The binder covers a mostly helical face of SdhE, the FAD assembly factor, here from Hyphomicrobiales and possibly one domain of the full protein. SdhE helps attach FAD to succinate dehydrogenase. The covered face mixes greasy and aromatic side chains with charged ones of both signs, so a binder has to fill the first kind and match the second. Structures and outcomes alike come from computed models of the complex, not from measurements, so whether any of these designs really binds is unknown.

Target, SdhE: MINDIENIRKKILFRSWHRGTKEMDLILGEFANNNVSDMDLEDLNKFQEFLNLSDPDLYKWIMTEDDSFPKEFESLFKKIISQKIS
Starting binder, an antibody Fv (VH, then VL): VH: EVQLVESGAEVKKPGSSVKVSCMASGGTFSDLAISWVRQAPGQGLEWMGGIYIEFGSINYAQKFQGRVTITADASTSTVYMELSSLRSEDTAVYYCARMETVLVNKKYVQAIFVWGQGTTVTVSS VL: QSALTQPASLSGSPGQSITISCSGSSSDIRSYTSISWYQQHPGKAPKLIIYDVSKRPSGVSDRLSGSKSGTTASLTISGLQAEDEADYYCSSLIGWGEAVFGGGTKLTVL

Backbone model:
Amino acid sequence: MINDIENIRKKILFRSWHRGTKEMDLILGEFANNNVSDMDLEDLNKFQEFLNLSDPDLYKWIMTEDDSFPKEFESLFKKIISQKIS
Amino acid sequence: EVQLVESGAEVKKPGSSVKVSCMASGGTFSDLAISWVRQAPGQGLEWMGGIYIEFGSINYAQKFQGRVTITADASTSTVYMELSSLRSEDTAVYYCARMETVLVNKKYVQAIFVWGQGTTVTVSS
Amino acid sequence: QSALTQPASLSGSPGQSITISCSGSSSDIRSYTSISWYQQHPGKAPKLIIYDVSKRPSGVSDRLSGSKSGTTASLTISGLQAEDEADYYCSSLIGWGEAVFGGGTKLTVL
């Protein structure tokens, strides 16, 4: 159980840092570094689904305050945008 | 505890290739993230590239792209770095180094906690 | 790998404190950038002495401390001893796919 959760966190950290552009690596990677240790399994599963979204769409929604994003991820988008600004 | 042991010193002629090995002991080989860092005599540390073995992710510094190849062999717990088309300025000590991800105050951070002993490669005619 | 700037050499007397700077651009050192420091004695491999700006690995003296302000990270060595004579490198890691090292500082204890 505990090992399974930590394996999920490890995969999320890897995926967040390997997006294909340095800018997206930094945005998602730093967010993951700062937040995944506090996520429960439900939040981690949601984040894994979030990371399946395309990088061009993620960039648009995060960088331009475009709120056309899938609303099932609203909490994640708001947290990522808030951490990016701070 | 992971330990990294590198192959012995090499003397090479310009234009040839060198392949340095880095055997890992302790820990789980598939979990390792290994970087290669070189240091020419009297110079600083220069990152050449790295591999995250579990995910097969390999990255090279732009300066070495096309000349450096990093590979891993799980059966011998060994990572290799091969540098081709050697020149005299490639004379250096070549380190393999393990990058670890650790948790500090709920934040994941990364650093190089373990270094191999270094392999001296001398390129001379 | 010239994005992080360190002084080439520094010297201090035994018992003094000395601070080694590591400067970058605002894109190289951000508010959450994790900075590491490595100590290297002649003929030896580098050794991690500071990670995440200010954390010491087990076995590293509390005479060594790190800090960061703006785009500059600093390593401070208090109570200088002969064994502190070494080369010192700062580093930032942009994920584990790329490492950046400073140019290094040769510290001499006079």

Numbering runs sequentially along each chain as shown. In the starting model, VH does much of its work through CDR-H2 and CDR-H3. Tyr52, Phe55 and Ser57 lie against target Phe14, and Glu54 forms a salt bridge with target Lys10, as does Asp31 in CDR-H1. In CDR-H3, Leu103 packs against target Ser37, Lys106 pairs with target Asp38, and Tyr108 reaches target Glu6, Leu13, Asn33, Val36 and Ser37. VL adds Tyr32 on target Glu30, Ile94 on target Leu26, Trp96 on target His18, and a salt bridge from Glu98 to target Lys22. This is the first current lead, and each variant below is built on the lead of its moment.

The first variant puts serine in place of Gly95 and lysine in place of Glu98, both in CDR-L3 of VL. It is predicted to bind worse than the current lead, which stays. Glu98 had been in a salt bridge with target Lys22, and Lys98 finds no lasting partner. A likely reason is charge: a positive side chain cannot replace a negative one beside a lysine. Position 95 changes little, from a light touch on target Trp17 to light touches on target Asp25 and Leu26.

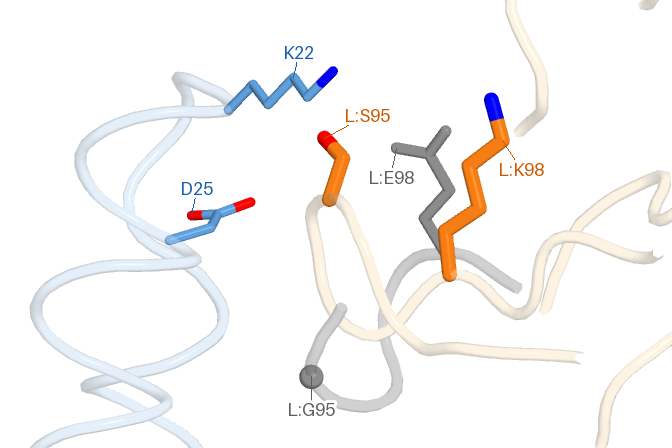
Glycine-to-serine at VL 95 and glutamate-to-lysine at VL 98, near target Lys22 and Asp25, with the old side chains gray, the new ones orange, the target's residues blue, and the old binder laid onto the new pose. These views use one predicted model apiece and draw its polar contacts as dashes; only those that persist from model to model count as bonds in the text.

Next come methionine in place of Leu103 in CDR-H3 of VH and phenylalanine in place of Glu98 in CDR-L3 of VL. This variant scores far below the current lead in the predictions and is dropped. Leu103 had packed against target Ser37, while Met103 only grazes it. Phe98 also merely brushes target Lys22, where Glu98 had made a salt bridge; a neutral ring cannot supply the lost charge. Both contacts weaken at once, so the size of the drop can't be divided between the mutations.

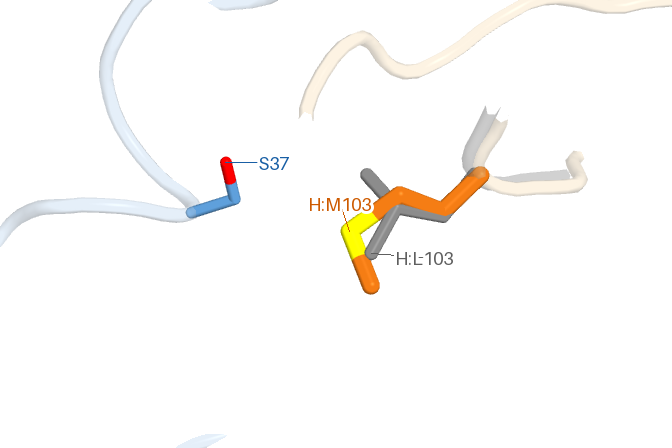
Leucine-to-methionine at VH 103, beside target Ser37.

Another variant changes VL three times: phenylalanine in place of Ser34 in CDR-L1, then valine in place of Ile94 and methionine in place of Trp96 in CDR-L3. Its predicted binding is about level with the current lead, so it is not carried forward. Met96 leaves target His18 and packs against target Leu13 and Trp17, a sensible home for a flexible, greasy side chain. Against that, the shorter Val94 loses target Leu26, Phe34 only skims target Asn33, and two contacts elsewhere vanish: VH Glu54 with target Lys10 and VL Tyr32 with target Glu30. The gains and losses may simply offset each other.

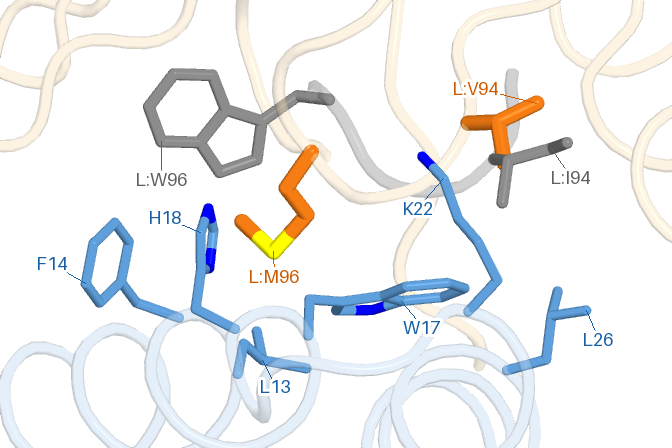
Tryptophan-to-methionine at VL 96 and isoleucine-to-valine at VL 94, with target Leu13, Phe14, Trp17, His18, Lys22 and Leu26.

The following variant keeps Ile94 but again has phenylalanine in place of Ser34 and methionine in place of Trp96 in VL, now with aspartate in place of Tyr52 in CDR-H2 of VH. The prediction puts it roughly even with the current lead, which remains. Phe34 now packs against target Trp17 and Asn33, and Met96 also rests on Trp17. On the VH side, Tyr52 had packed on target Phe14, and Asp52 scarcely meets it, as expected of a small charged group facing an aromatic ring. VL Tyr32 also loses target Glu30. New greasy contact on one side may be paying for what is lost on the other.

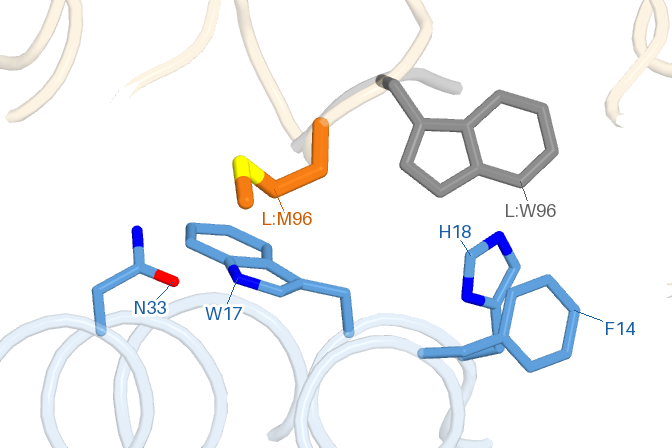
Tryptophan-to-methionine at VL 96, with target Phe14, Trp17, His18 and Asn33.

Two aromatic swaps follow: tryptophan in place of Phe55 in CDR-H2 of VH, and phenylalanine in place of Trp96 in CDR-L3 of VL. Predicted binding is essentially unchanged, and the current lead stays. Trp55 keeps the old contacts with target Lys11 and Phe14 and adds target Lys10, which fits its larger surface. Phe96, being smaller, gives up target His18 for a faint touch on target Trp17, and Tyr32 again loses target Glu30.

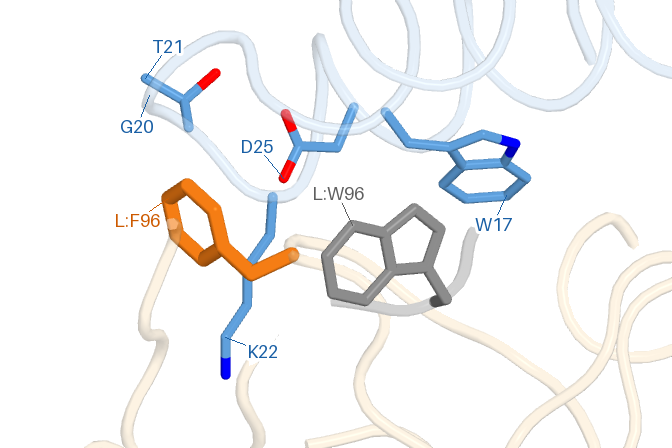
Tryptophan-to-phenylalanine at VL 96, with target Trp17, Gly20, Thr21, Lys22 and Asp25, and the old binder laid onto the new pose.

The next variant has phenylalanine in place of Leu103 in CDR-H3 of VH and serine in place of Gly95 in CDR-L3 of VL. It is predicted to impair binding badly, and the current lead holds. The altered positions don't show why. Phe103 still packs against target Ser37, Ser95 gains target Lys22 and Asp25, and VL Leu93 newly reaches target Trp17. What disappears is the salt bridge between VH Lys106 and target Asp38. That lost charge pairing may be part of the cost, but it hardly seems enough to explain a fall this large.

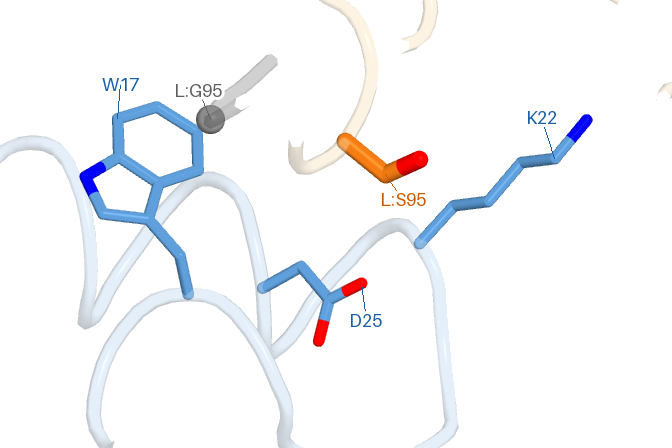
Glycine-to-serine at VL 95, with target Trp17, Lys22 and Asp25, and the old binder laid onto the new pose.

Now two VL mutations: asparagine in place of Lys55 in CDR-L2 and methionine in place of Trp96 in CDR-L3. This variant is predicted to bind better than the current lead and becomes the new one. Met96 trades target His18 for target Leu13, Phe14 and Trp17, which suggests that a slim, greasy side chain suits this patch. The loss of VL Tyr32 from target Glu30 does not cancel the gain. Position 55 has no steady target contact before or after, so its share is unknown, and methionine at 96 brought no gain in the two earlier combinations.

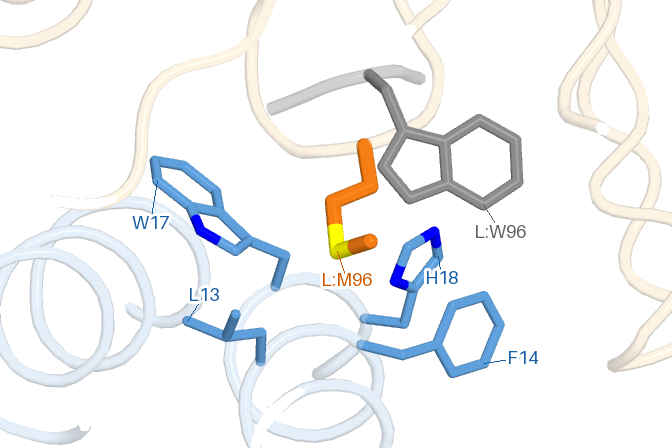
Tryptophan-to-methionine at VL 96, with target Leu13, Phe14, Trp17 and His18.

On that lead, a variant places aspartate in place of Gly56 in CDR-H2 of VH, with leucine in place of Tyr32 and phenylalanine in place of Ser34 in CDR-L1 of VL. It scores above the current lead in the predictions and takes its place. Ser34 had no steady partner, whereas Phe34 packs against target Trp17 and Asn33, an aromatic ring meeting another. VL Arg30 also settles on target Leu26, though this brings it near target Lys22, a like charge. Neither Asp56 nor Leu32 makes a steady contact. Phe34 offers the clearest visible reason, but the three mutations were not separated.

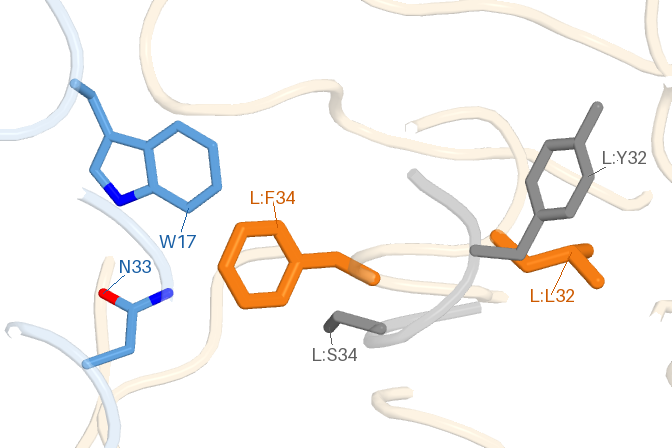
Serine-to-phenylalanine at VL 34 and tyrosine-to-leucine at VL 32, with target Trp17 and Asn33.

From here, one variant carries threonine in place of Leu103 in CDR-H3 of VH and glutamine in place of Asp28 in CDR-L1 of VL. The prediction is far worse, so the current lead is kept. Thr103, smaller and more polar, no longer holds target Ser37. Gln28 drops the light touch that Asp28 had on target Lys22. Contacts also thin out elsewhere: VH Tyr108 loses its packing on target Glu6, VL Ile29 leaves target Leu26, and VL Met96 leaves target Phe14. The poorer fit seems to spread beyond the mutated positions.

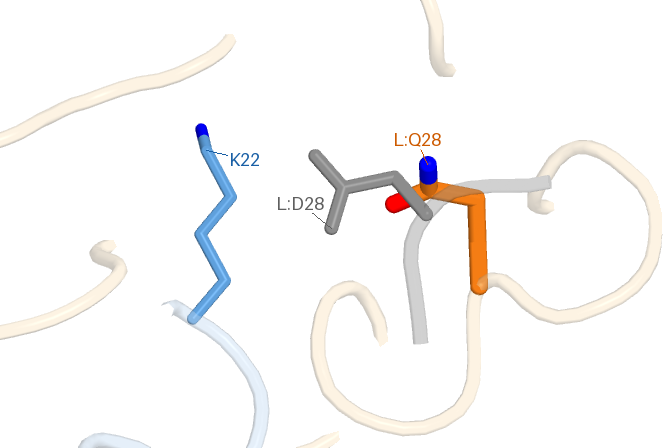
Aspartate-to-glutamine at VL 28, near target Lys22.

A greasier set comes next: isoleucine in place of Ala33 in CDR-H1 of VH, isoleucine in place of Thr33 in CDR-L1 of VL, and valine in place of Ile94 in CDR-L3 of VL. Predicted binding barely moves, and the current lead remains. VL Ile33 keeps target Trp17 and adds target Leu26, as a larger greasy side chain might. The other two positions have no steady contact before or after. VH Tyr108 loses its packing on target Glu6 and VL Met96 its packing on target Phe14, which may use up the gain.

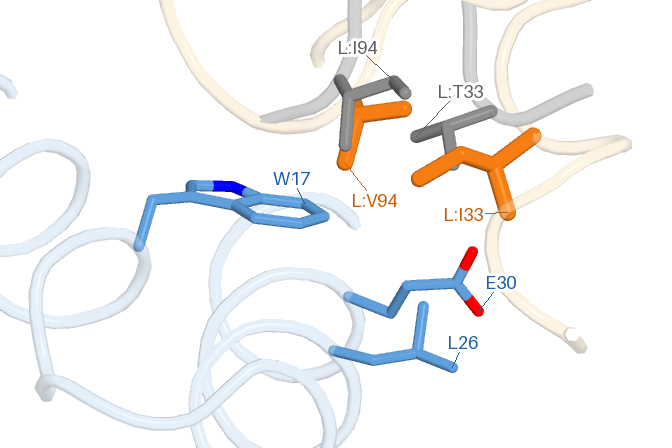
Threonine-to-isoleucine at VL 33 and isoleucine-to-valine at VL 94, with target Trp17, Leu26 and Glu30.

Another variant has tryptophan in place of Arg30 in CDR-L1 and asparagine in place of Gly97 in CDR-L3, both in VL. It is predicted to bind about as well as the current lead, without replacing it. Trp30 packs on target Lys22 and Leu26 just as Arg30 did, now without the like charge, and Asn97 gains a hydrogen bond to target His18. Yet VH Tyr108 loses its packing on target Glu6, VL Ile29 loses target Leu26, and VL Phe34 loses target Asn33. Local gains seem to be offset by losses nearby.

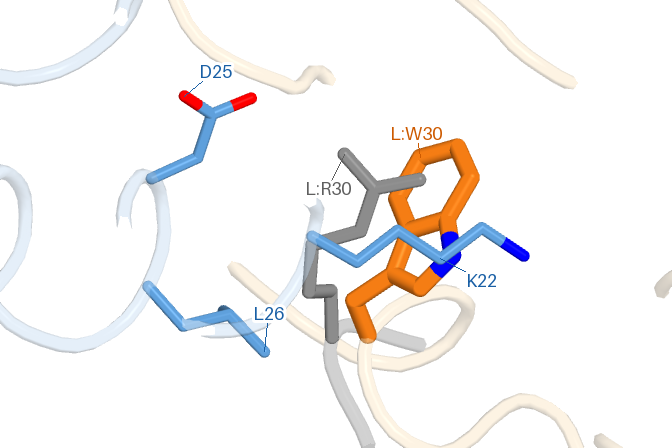
Arginine-to-tryptophan at VL 30, with target Lys22, Asp25 and Leu26.

Two VH mutations make the next variant: threonine in place of Ser57 in CDR-H2 and lysine in place of Tyr108 in CDR-H3. It scores far below the current lead in the predictions, and the lead stands. Tyr108 had a hydrogen bond to target Glu6, packed on target Glu6, Leu13, Val36 and Ser37, and shared a backbone-to-backbone hydrogen bond with target Asn33. Ser57 had packed on target Phe14. The new complex cannot be placed reliably, so no replacement contacts can be read. Lysine lacks the aromatic ring that filled this spot, a plausible cause, though Thr57 came along with it.

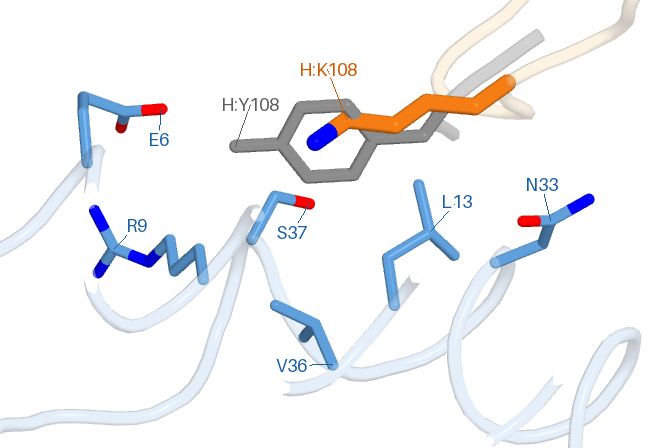
Tyrosine-to-lysine at VH 108, with target Glu6, Arg9, Leu13, Asn33, Val36 and Ser37.

The same VH position changes again, with leucine in place of Tyr108, joined by tyrosine in place of Gly95 in CDR-L3 of VL. Binding is predicted to be much worse, and nothing is carried forward. Once more the model offers no dependable placement. Leucine is greasy enough for target Leu13 and Val36, but its side chain cannot form a hydrogen bond to target Glu6. That may matter here, although bulky Tyr95 could also be to blame.

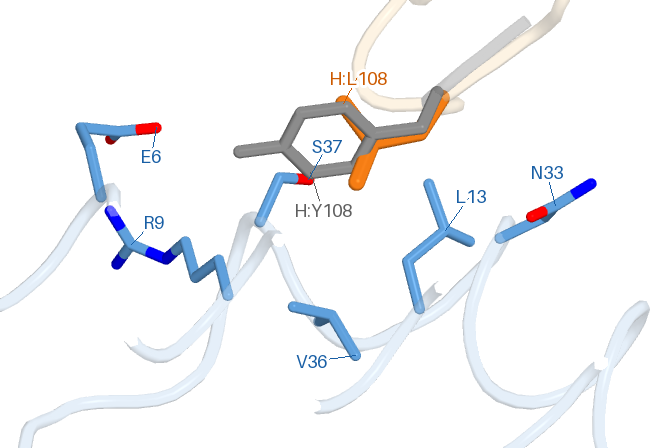
Tyrosine-to-leucine at VH 108, with target Glu6, Arg9, Leu13, Asn33, Val36 and Ser37.

A further variant pairs histidine in place of Tyr108 in CDR-H3 of VH with proline in place of Gly95 in CDR-L3 of VL. It too falls far short of the current lead in the predictions. This time the complex can be read. His108 still packs on target Leu13, Asn33 and Ser37 and keeps the backbone pairing with Asn33, but it loses target Glu6 and Val36. VL Pro95 and Ile94 both gain target Trp17, without rescuing the variant. A smaller, more polar ring seems a poor stand-in for tyrosine, with the caveat that Pro95 changed too.

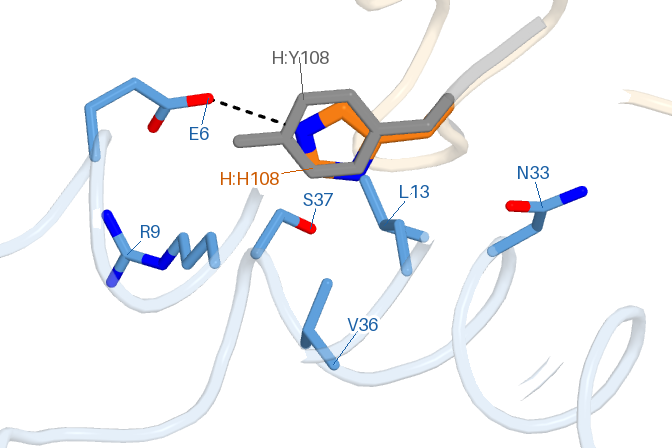
Tyrosine-to-histidine at VH 108, with target Glu6, Arg9, Leu13, Asn33, Val36 and Ser37.

Next, glutamate in place of Tyr108 in CDR-H3 of VH is combined with glutamine in place of Arg30 in CDR-L1 and isoleucine in place of Gly97 in CDR-L3 of VL. The predicted loss of binding is large, and the current lead is unchanged. No trustworthy placement emerges, so the new contacts are unknown. Glutamate would bring a negative charge to a site where Tyr108 had met target Glu6, also negative, which is a reasonable suspect. The two VL mutations keep that from being certain.

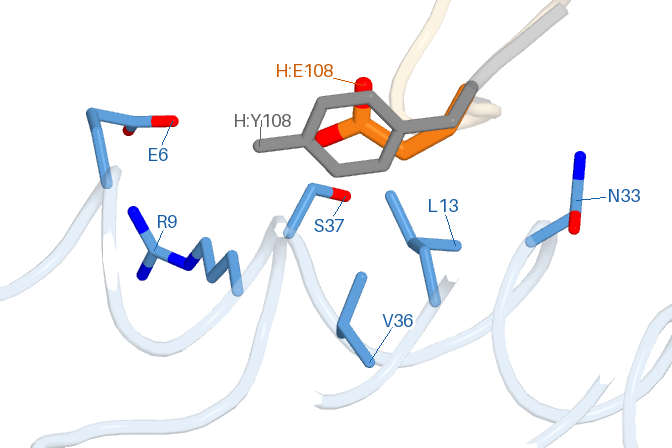
Tyrosine-to-glutamate at VH 108, with target Glu6, Arg9, Leu13, Asn33, Val36 and Ser37.

Another variant combines aspartate in place of Tyr52 in CDR-H2 of VH with isoleucine in place of Thr33 in CDR-L1 and tyrosine in place of Gly97 in CDR-L3 of VL. It comes out nearly equal to the current lead in predicted binding and is not adopted. Asp52 hardly touches target Phe14, where Tyr52 had packed. Tyr97 gains target His18 and a hydrogen bond to target Asp25, while Ile33 swaps target Trp17 for target Leu26. VH Tyr108 loses its packing on target Glu6, and VL Phe34 loses target Asn33. The new polar contacts may just make up for the old ones.

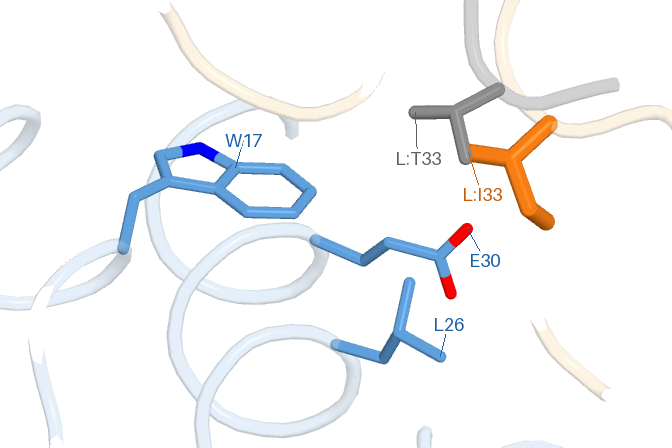
Threonine-to-isoleucine at VL 33, with target Trp17, Leu26 and Glu30.

Two tyrosines arrive together in this variant: tyrosine in place of Asn59 in CDR-H2 of VH and tyrosine in place of Gly95 in CDR-L3 of VL. It is predicted to bind worse, so the current lead stays. The contacts don't explain this, because both positions gain. Tyr59 packs on target His18 and hydrogen-bonds to it, where Asn59 only grazed it, and Tyr95 packs on target Trp17, where Gly95 had a light touch. Extra contact is evidently no guarantee of a better prediction.

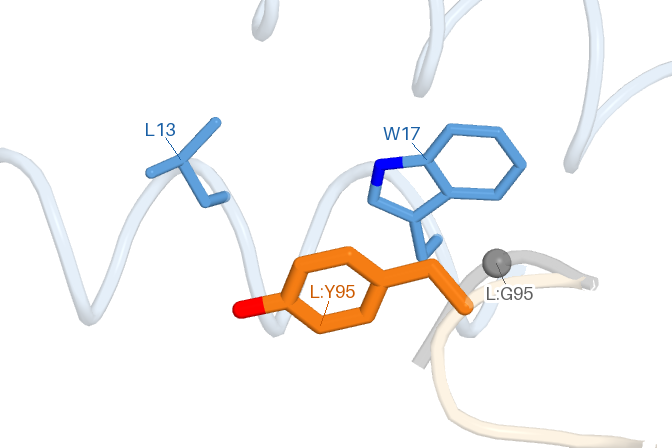
Glycine-to-tyrosine at VL 95, with target Leu13 and Trp17.

The best design overall is therefore the one with aspartate at VH 56 and leucine 32, phenylalanine 34, asparagine 55 and methionine 96 in VL. It is predicted to bind better than the starting design, and its modelled interface is confident.

Final binder (VH, then VL): VH: EVQLVESGAEVKKPGSSVKVSCMASGGTFSDLAISWVRQAPGQGLEWMGGIYIEFDSINYAQKFQGRVTITADASTSTVYMELSSLRSEDTAVYYCARMETVLVNKKYVQAIFVWGQGTTVTVSS VL: QSALTQPASLSGSPGQSITISCSGSSSDIRSLTFISWYQQHPGKAPKLIIYDVSNRPSGVSDRLSGSKSGTTASLTISGLQAEDEADYYCSSLIGMGEAVFGGGTKLTVL

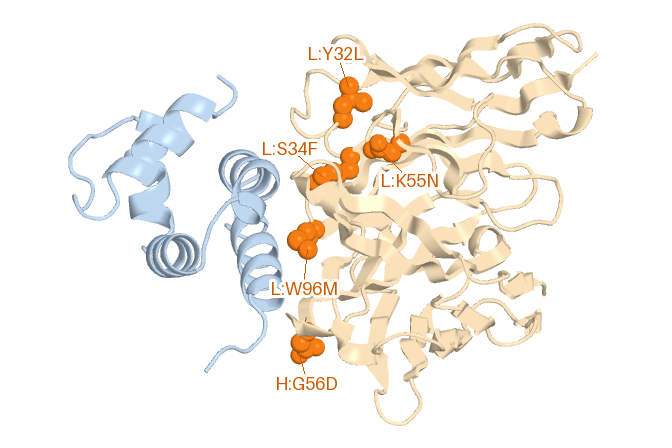
The whole final complex, with the target in pale blue, the binder in pale orange, and the side chains that differ from the start as orange spheres.

What does this target want from a binder? The predictions favor keeping tyrosine at VH 108, where an aromatic ring with a hydroxyl meets target Glu6, Leu13, Val36 and Ser37. Lysine, leucine, histidine and glutamate there all came with large predicted losses, though always alongside another mutation. They also favor leucine at VH 103, against target Ser37: methionine, phenylalanine and threonine all appeared in much worse variants, again never alone.

Around target Trp17, the predictions lean toward greasy VL side chains, with methionine at 96 and phenylalanine at 34. Both sit in the final design, yet both also appeared in variants that gained nothing, so their value depends on the company they keep. VL Gly95 is best left alone, since serine, tyrosine and proline there all occurred in variants predicted to be worse, even when they added contacts.

For charge, the final model pairs VH Glu54 with target Lys10 and VH Lys106 with target Asp38, and both pairings look worth keeping. Replacing VL Glu98 with lysine or phenylalanine accompanied losses in the early variants, but its salt bridge to target Lys22 is not among the steady contacts of the final model, so that lesson is weaker. VH 52 and 55 and VL 33 look more tolerant, as the mutations tried there left predicted binding about level in combination. Above all, avoid judging a mutation by the contacts it adds: here, a new contact often came with a loss elsewhere.